# Side-chain swaps in a minibinder against an SCP2 domain protein

The target is the SCP2 sterol-binding domain-containing protein from Spirosoma spitsbergense.

Target sequence: MKTKHTVSQAIEHLQSKLSFQTMNQIQTIFGFHFKDINEDYTLDAQNENGRGWLKGSPAMNQLNATIQVTLTSEDFAKLVFGELNPMAGMATGRMWLKGDFKQALKLDRLLKG

Starting binder sequence: MSDEEQLRALREMLARRGEGRLPLRVDGEEAEVLSLRIREGDPYEVRARVRFRGREFPVTVLFESTRPLTPEEVFALLKSMIRYLREKVDAEER

A model of the two together, with the target as the first chain:
């Protein structure tokens, strides 16, 4: 039986891979908005003391994100588990980015750990 | 052709408003950007025509940006487009 990946499973996967070195390579805060379920998550990778993945928007976590990513929860899970390429997501309109594009270039690194 | 030479060629292509051809090498594989159009606005648009493995592919990316992209950022984006094209073509050949 095929199991559908949830946002929680995808976030847990990414959190398990999030290393000290990866956070230092990112050095920023991402906001993620899942438009189909109207939920938000925050990646706090601002420095080595970042809190990692947090439930809720950057504002709810008292953080200022430099880049916002909007997509469905299903597409997010596909990105995380390698079923959707981030560039494919952008090119087909499945993923919307807002903010400082320099930071958005770090998305591939974030997804691969 | 080194990354520095490729970036220099990209700067020349950008100065000519995307005219010219830009050979790129990504992960040991060659590609050629045949045209590059960047429209700074809302949305920000980067459109490229890329020759890869004997085929031409249009790739367009739309997003919101708080500032113009630097040549280095465009270079990174083009490399990402080529990696995407490789994955797309590899999947078709399976």
């Amino acid at each position: 039986m095929k199991t559908k990946h949830t946002v929680s499973q995808a976030i847990e996967h990414l959190q398990s891979k999030l290393s000290f070195q990866t956070m230092n390579q990112i050095q920023t805060i991402f906001g993620f908005h899942f438009k189909d379920i109207n939920e938000d998550y925050t990646l706090d990778a601002q420095n080595e003391n970042g809190r990692g993945w947090l439930k809720g928007s950057p504002a709810m976590n008292q953080l200022n994100a430099t880049i916002q990513v909007t997509l469905t929860s299903e597409d997010f899970a596909k990105l995380v588990f390698g079923e959707l390429n981030p560039m494919a997501g952008m090119a087909t309109g499945r993923m919307w980015l807002k903010g400082d594009f320099k930071q958005a270039l770090k998305l591939d690194r974030l997804l691969k750990g | 052709m080194s990354d520095e030479e490729q970036l220099r060629a990209l700067r020349e292509m950008l100065a000519r408003r995307g005219e010219g051809r830009l050979p790129l090498r990504v992960d040991g594989e060659e590609a050629e950007v045949l045209s590059l159009r960047i429209r700074e606005g809302d949305p920000y648009e980067v459109r490229a025509r890329v020759r890869f493995r004997g085929r031409e592919f249009p790739v367009t990316v739309l997003f919101e940006s708080t500032r113009p992209l630097t040549p280095e950022e465009v270079f990174a984006l083009l490399k990402s487009m080529i990696r995407y094209l490789r994955e797309k073509v590899d999947a078709e050949e399976r």

All structures and binding effects described here are computed, not measured.

## Step 1: Thr60→Ile

With Thr60→Ile, the design is expected to be a weaker binder. Thr60, on the binder's fourth strand, only grazes the target's Met90 and Ala91. Isoleucine replaces its hydroxyl with more hydrocarbon, but the variant has no reliable placement on the target, so contacts cannot explain the loss. The starting design remains the parent sequence, on which the next swap is made.

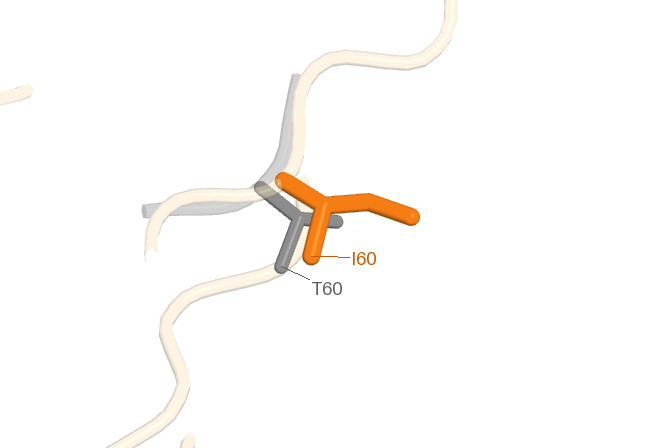
Thr60→Ile, with the old side chain gray and the new one orange; target residues, blue in other close-ups, are too distant to be drawn. In every panel, a dashed line is a polar contact in that particular model; the text goes by what most predictions agree on, which may be fewer bonds.

## Step 2: Ser65→Leu

Ser65→Leu is computed to be favorable. On strand 4, serine and leucine alike make only glancing contact with the target's Gly99 and Phe101. Elsewhere, binder Val61 gains contact with target Ala91, and binder Glu73 with Phe101. A nonpolar side chain plausibly suits the neighborhood of that aromatic ring better than a hydroxyl does. Leu65 joins the parent sequence.

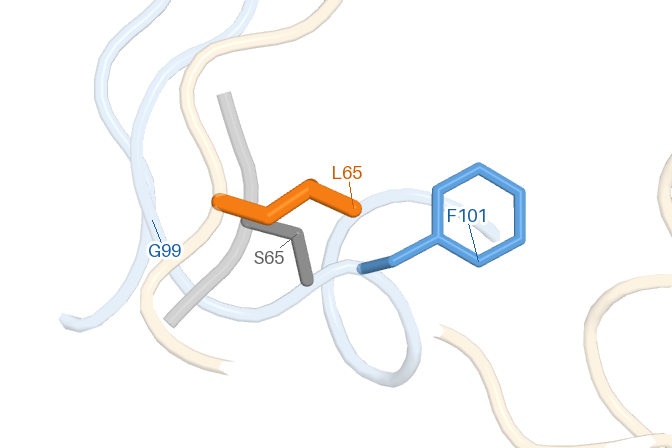
Ser65→Leu beside the target's Gly99 and Phe101.

## Step 3: Ser80→Arg

Ser80→Arg makes the design more likely to bind, by the model. From the binder's second helix, serine scarcely reaches target Met87. Arginine lies against the target's Met87 and Leu105 and forms a salt bridge with its Asp108. Both parts of the side chain probably help, the hydrocarbon stem covering nonpolar surface and the positive tip meeting the acid. Arg80 is carried forward.

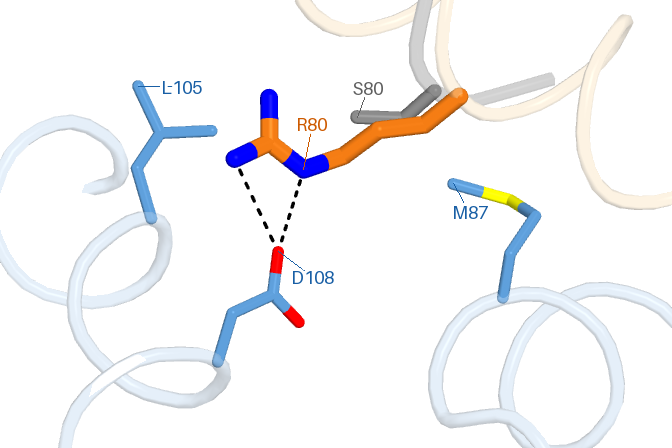
Ser80→Arg with target residues Met87, Leu105 and Asp108.

## Step 4: Thr60→Tyr

The Thr60→Tyr variant is expected to be a much weaker binder. Threonine's light touch on the target's Met90 and Ala91 gives way to a complex too uncertain to interpret. As with isoleucine, added bulk may be unwelcome at this strand position. The parent sequence keeps Thr60.

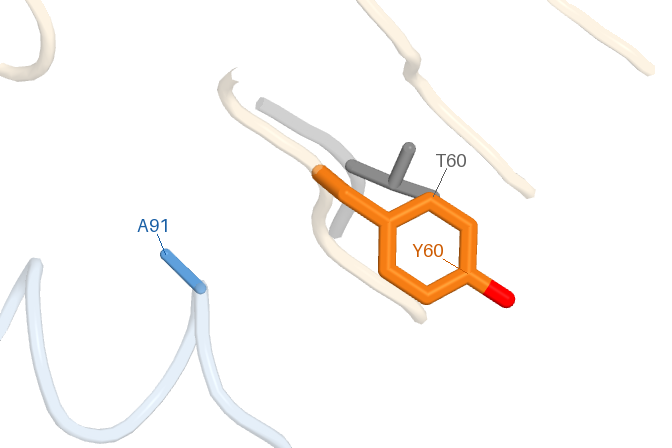
Thr60→Tyr near the target's Ala91.

## Step 5: Leu77→Met

Leu77→Met is computed to be roughly neutral. Leucine, on helix 2, rests against the target's Met87 and Phe101, whereas methionine keeps only Phe101. Meanwhile, binder Glu73 gains contact with target Lys102 and a hydrogen bond to its backbone. The loss and gains may cancel, and Leu77 stays.

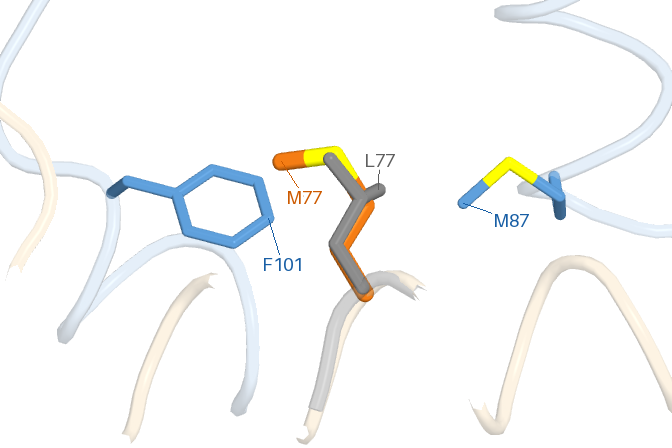
Leu77→Met with the target's Met87 and Phe101.

## Step 6: Phe63→Met

After Phe63→Met, the design is expected to be a stronger binder. The phenylalanine on strand 4 touches the target's Met90, Leu97 and Phe101; methionine retains Met90 and Phe101 but loses Leu97. The contacts alone do not explain the gain, though a flexible chain may fit this nonpolar patch more comfortably than a rigid ring. Met63 enters the parent sequence.

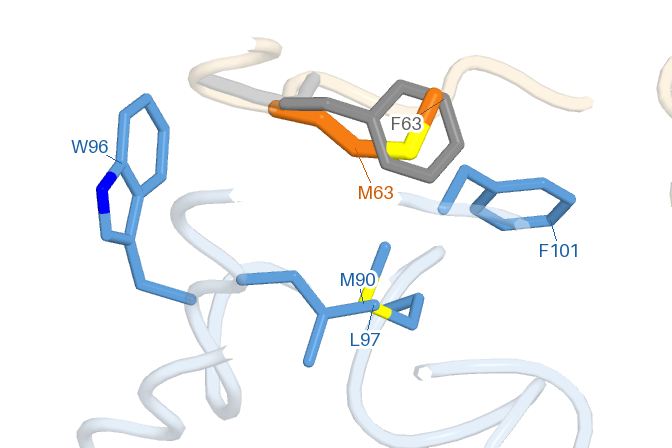
Phe63→Met among target residues Met90, Trp96, Leu97 and Phe101.

## Step 7: Thr60→Trp

Thr60→Trp is computed to be unfavorable. Despite its size, tryptophan only brushes the target's Met90 and Ala91, just as threonine does. Isoleucine, tyrosine and tryptophan all fare worse here, suggesting that a small polar residue suits the position. Size cannot be the whole story, since tyrosine costs more than the larger tryptophan, albeit in a different parent sequence. Thr60 is retained.

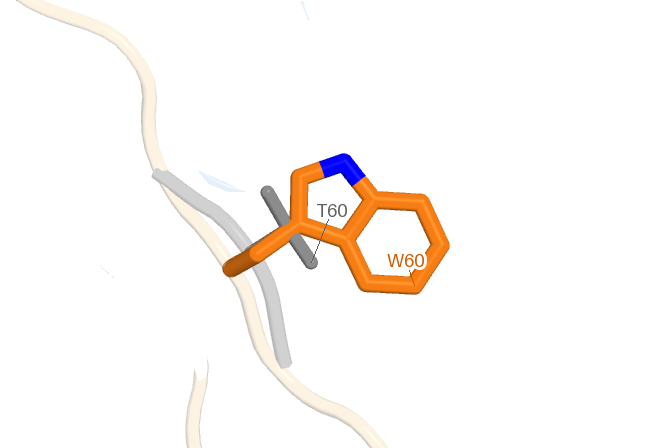
Thr60→Trp, with no target residue near enough to be shown.

## Step 8: Arg80→Gly

By the model, Arg80→Gly leaves the design less likely to bind. Arginine contacts the target's Met87 and Leu105, hydrogen-bonds to the Leu105 backbone and pairs with Asp108. Glycine keeps only a faint contact with Met87, and the binder's Val61 and Met81 lose their hold on that residue too. This supports the reading of step 3, although glycine may also destabilize the helix. Arg80 stays.

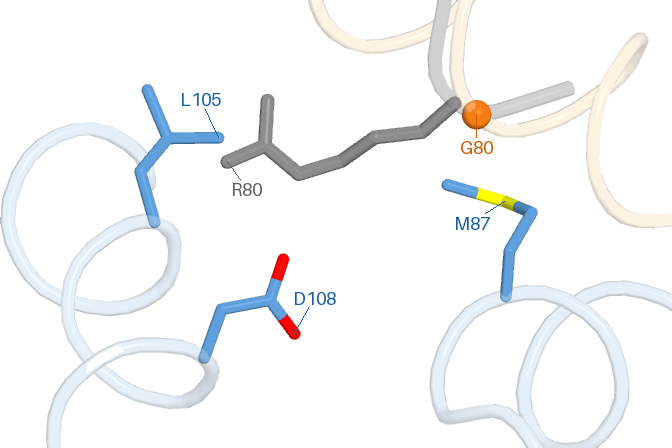
Arg80→Gly alongside the target's Met87, Leu105 and Asp108.

## Step 9: Leu65→Arg

Leu65→Arg is computed to be strongly unfavorable. In the current parent sequence, Leu65 sits against target Phe101, while the arginine variant yields no trustworthy binding arrangement. A likely reading is that a charged group is a poor substitute for leucine beside the ring. The swap is dropped.

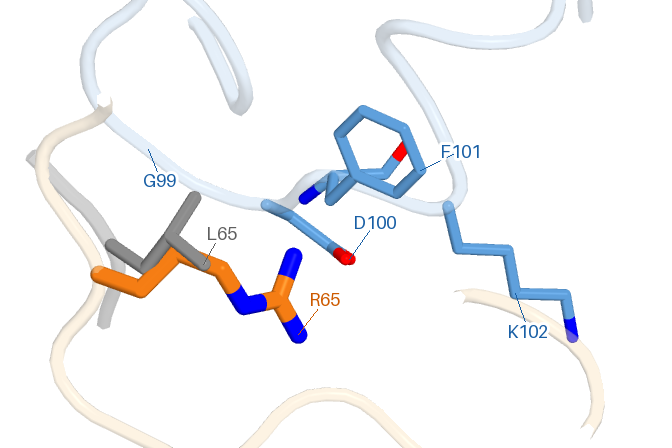
Leu65→Arg, with the variant laid onto the parent's pose, near target residues Gly99, Asp100, Phe101 and Lys102.

## Step 10: Val61→Glu

With Val61→Glu, the design is far less likely to bind, by the model. Valine, on strand 4, nestles against the target's Met87 and Met90. The variant docks differently, with glutamate hydrogen-bonding to target Asn85. Burying a carboxylate between methionines would be costly, which may explain the move. A new hydrogen bond need not signal a better design, and Val61 is kept.

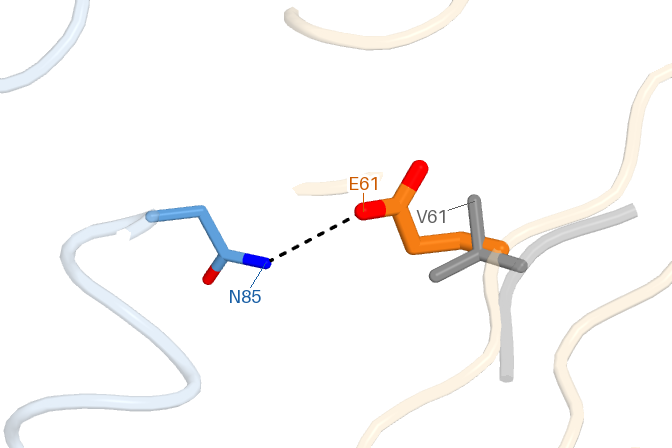
Val61→Glu, with the old binder laid onto the new pose, beside target Asn85.

## Step 11: Val61→Ala

The Val61→Ala variant is expected to be a weaker binder. Alanine is still nonpolar, but it hardly reaches the target's Met87 and Met90, where valine fits closely. Together with step 10, this suggests that losing nonpolar volume hurts here and introducing a charge hurts more. The parent sequence is unchanged.

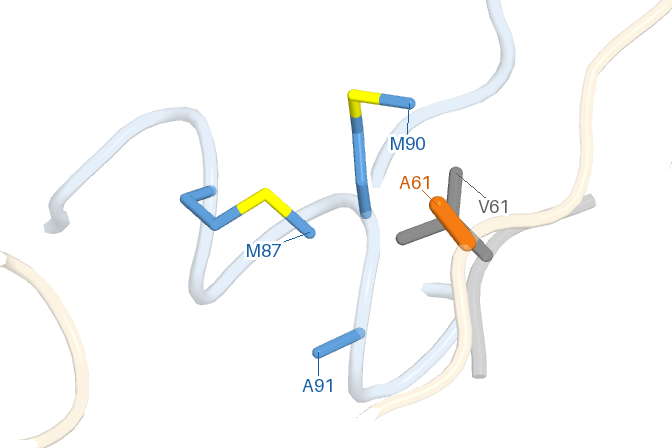
Val61→Ala with target residues Met87, Met90 and Ala91.

## Step 12: Leu65→Ser

Leu65→Ser, which restores the starting residue, is computed to be highly unfavorable. Leucine's contact with target Phe101 is removed, and the binder can no longer be placed with confidence. The loss is larger than the gain in step 2, so leucine may matter more now that Arg80 and Met63 are present. Leu65 remains.

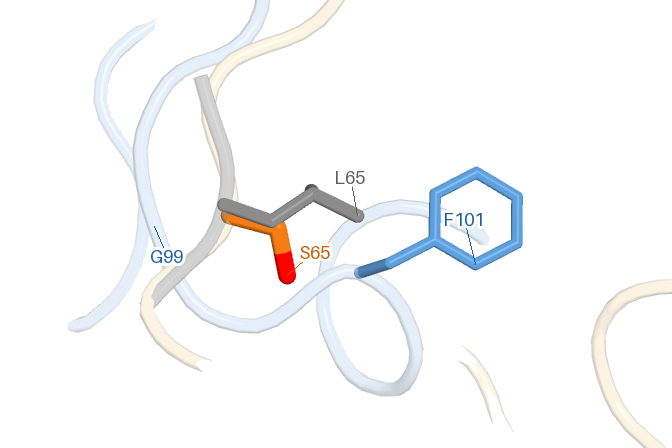
Leu65→Ser next to the target's Gly99 and Phe101.

## Step 13: Met81→Phe

Met81→Phe leaves the design about as likely to bind, by the model. Either residue on helix 2 contacts target Met87. Around it, the binder's Val61 and Arg80 lose contact with Met87, and its Tyr84 trades target Ala91 for Asn85. The ring seems to be accommodated without net benefit, so the parent sequence keeps Met81.

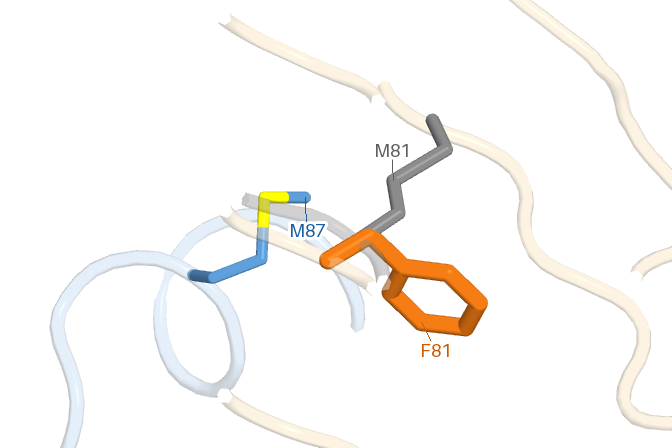
Met81→Phe beside target Met87.

## Step 14: Pro43→Tyr

Pro43→Tyr is computed to make little difference. From a binder loop, both proline and tyrosine lean on target Trp96. Either ring can offer nonpolar surface to a tryptophan, which may be why they are interchangeable here. Pro43 stays.

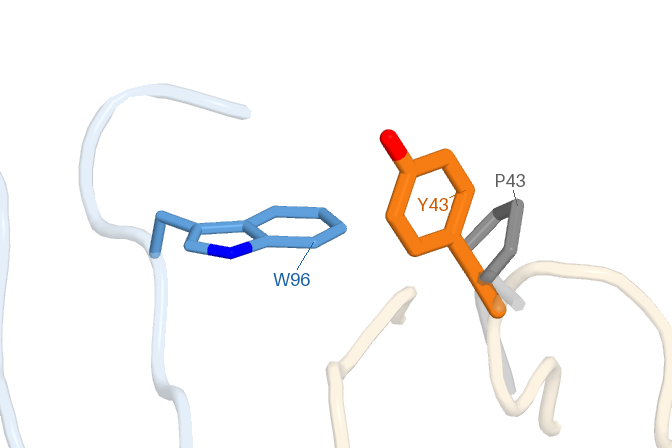
Pro43→Tyr with the target's Trp96.

## Step 15: Glu73→Ile

Glu73→Ile is expected to give a much weaker binder. Glu73, on helix 2, touches target Phe101 but also lies near the like-charged Asp100, so removing its charge might look helpful. Yet the isoleucine variant has no dependable bound structure, and the contacts do not say why. Perhaps the site needs a polar residue, or a β-branched one suits the helix poorly. Glu73 is retained.

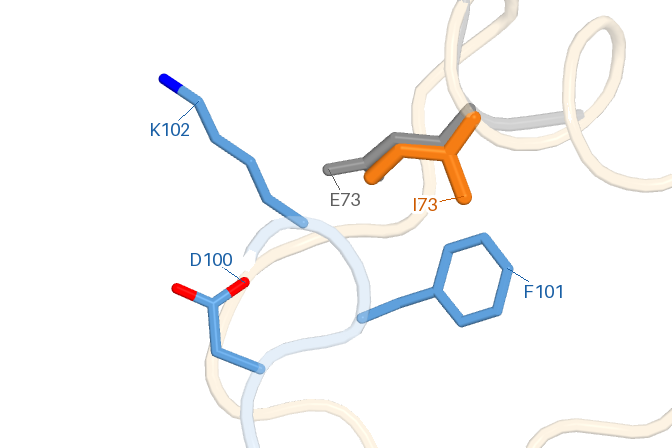
Glu73→Ile, with the variant laid onto the parent's pose, near target residues Asp100, Phe101 and Lys102.

## Step 16: Ala76→Glu

Ala76→Glu is computed to be about neutral. Both side chains reach target Leu105 from helix 2, although binder Val61 loses contact with target Met87 in the variant. Glutamate may touch the leucine with its stem while leaving its charge in water. The swap is not carried forward.

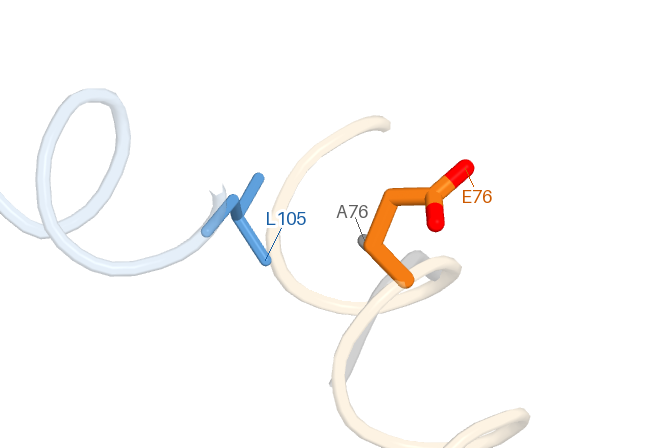
Ala76→Glu beside target Leu105.

## The resulting design and what the target wants

The best design combines Ser65→Leu, Ser80→Arg and Phe63→Met. It is expected to be a much stronger binder than the starting design, and its interface is predicted with confidence.

Final binder sequence: MSDEEQLRALREMLARRGEGRLPLRVDGEEAEVLSLRIREGDPYEVRARVRFRGREFPVTVLMELTRPLTPEEVFALLKRMIRYLREKVDAEER

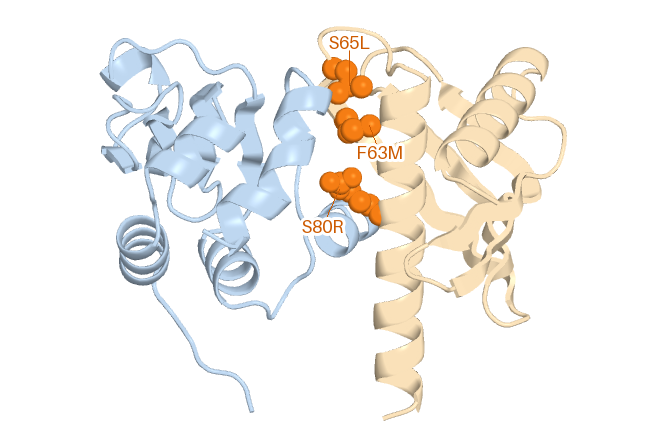
The whole final complex, with the target pale blue, the binder pale orange and the side chains that differ from the start as orange spheres.

The predictions favor a binder whose strand 4 and helix 2 cover the target's nonpolar Met87, Met90, Phe101 and Leu105. On the strand, that means valine at 61, methionine over phenylalanine at 63 and leucine at 65. On the helix, it means arginine at 80, long enough to cross the nonpolar surface and reach target Asp108.

Polar contacts accompany this core, though no step tests them. The binder's Glu64 makes backbone hydrogen bonds with target Leu97 and Gly99, and its Thr66 does so with Gly99. Salt bridges join binder Glu64 to target Lys98 and binder Arg67 to target Asp100.

The predictions tolerate tyrosine at binder position 43, glutamate at 76, methionine at 77 and phenylalanine at 81. They favor keeping Thr60 over bulkier, more hydrophobic residues and Glu73 over isoleucine, and avoiding small or charged side chains at 61 and 65 and short ones at 80.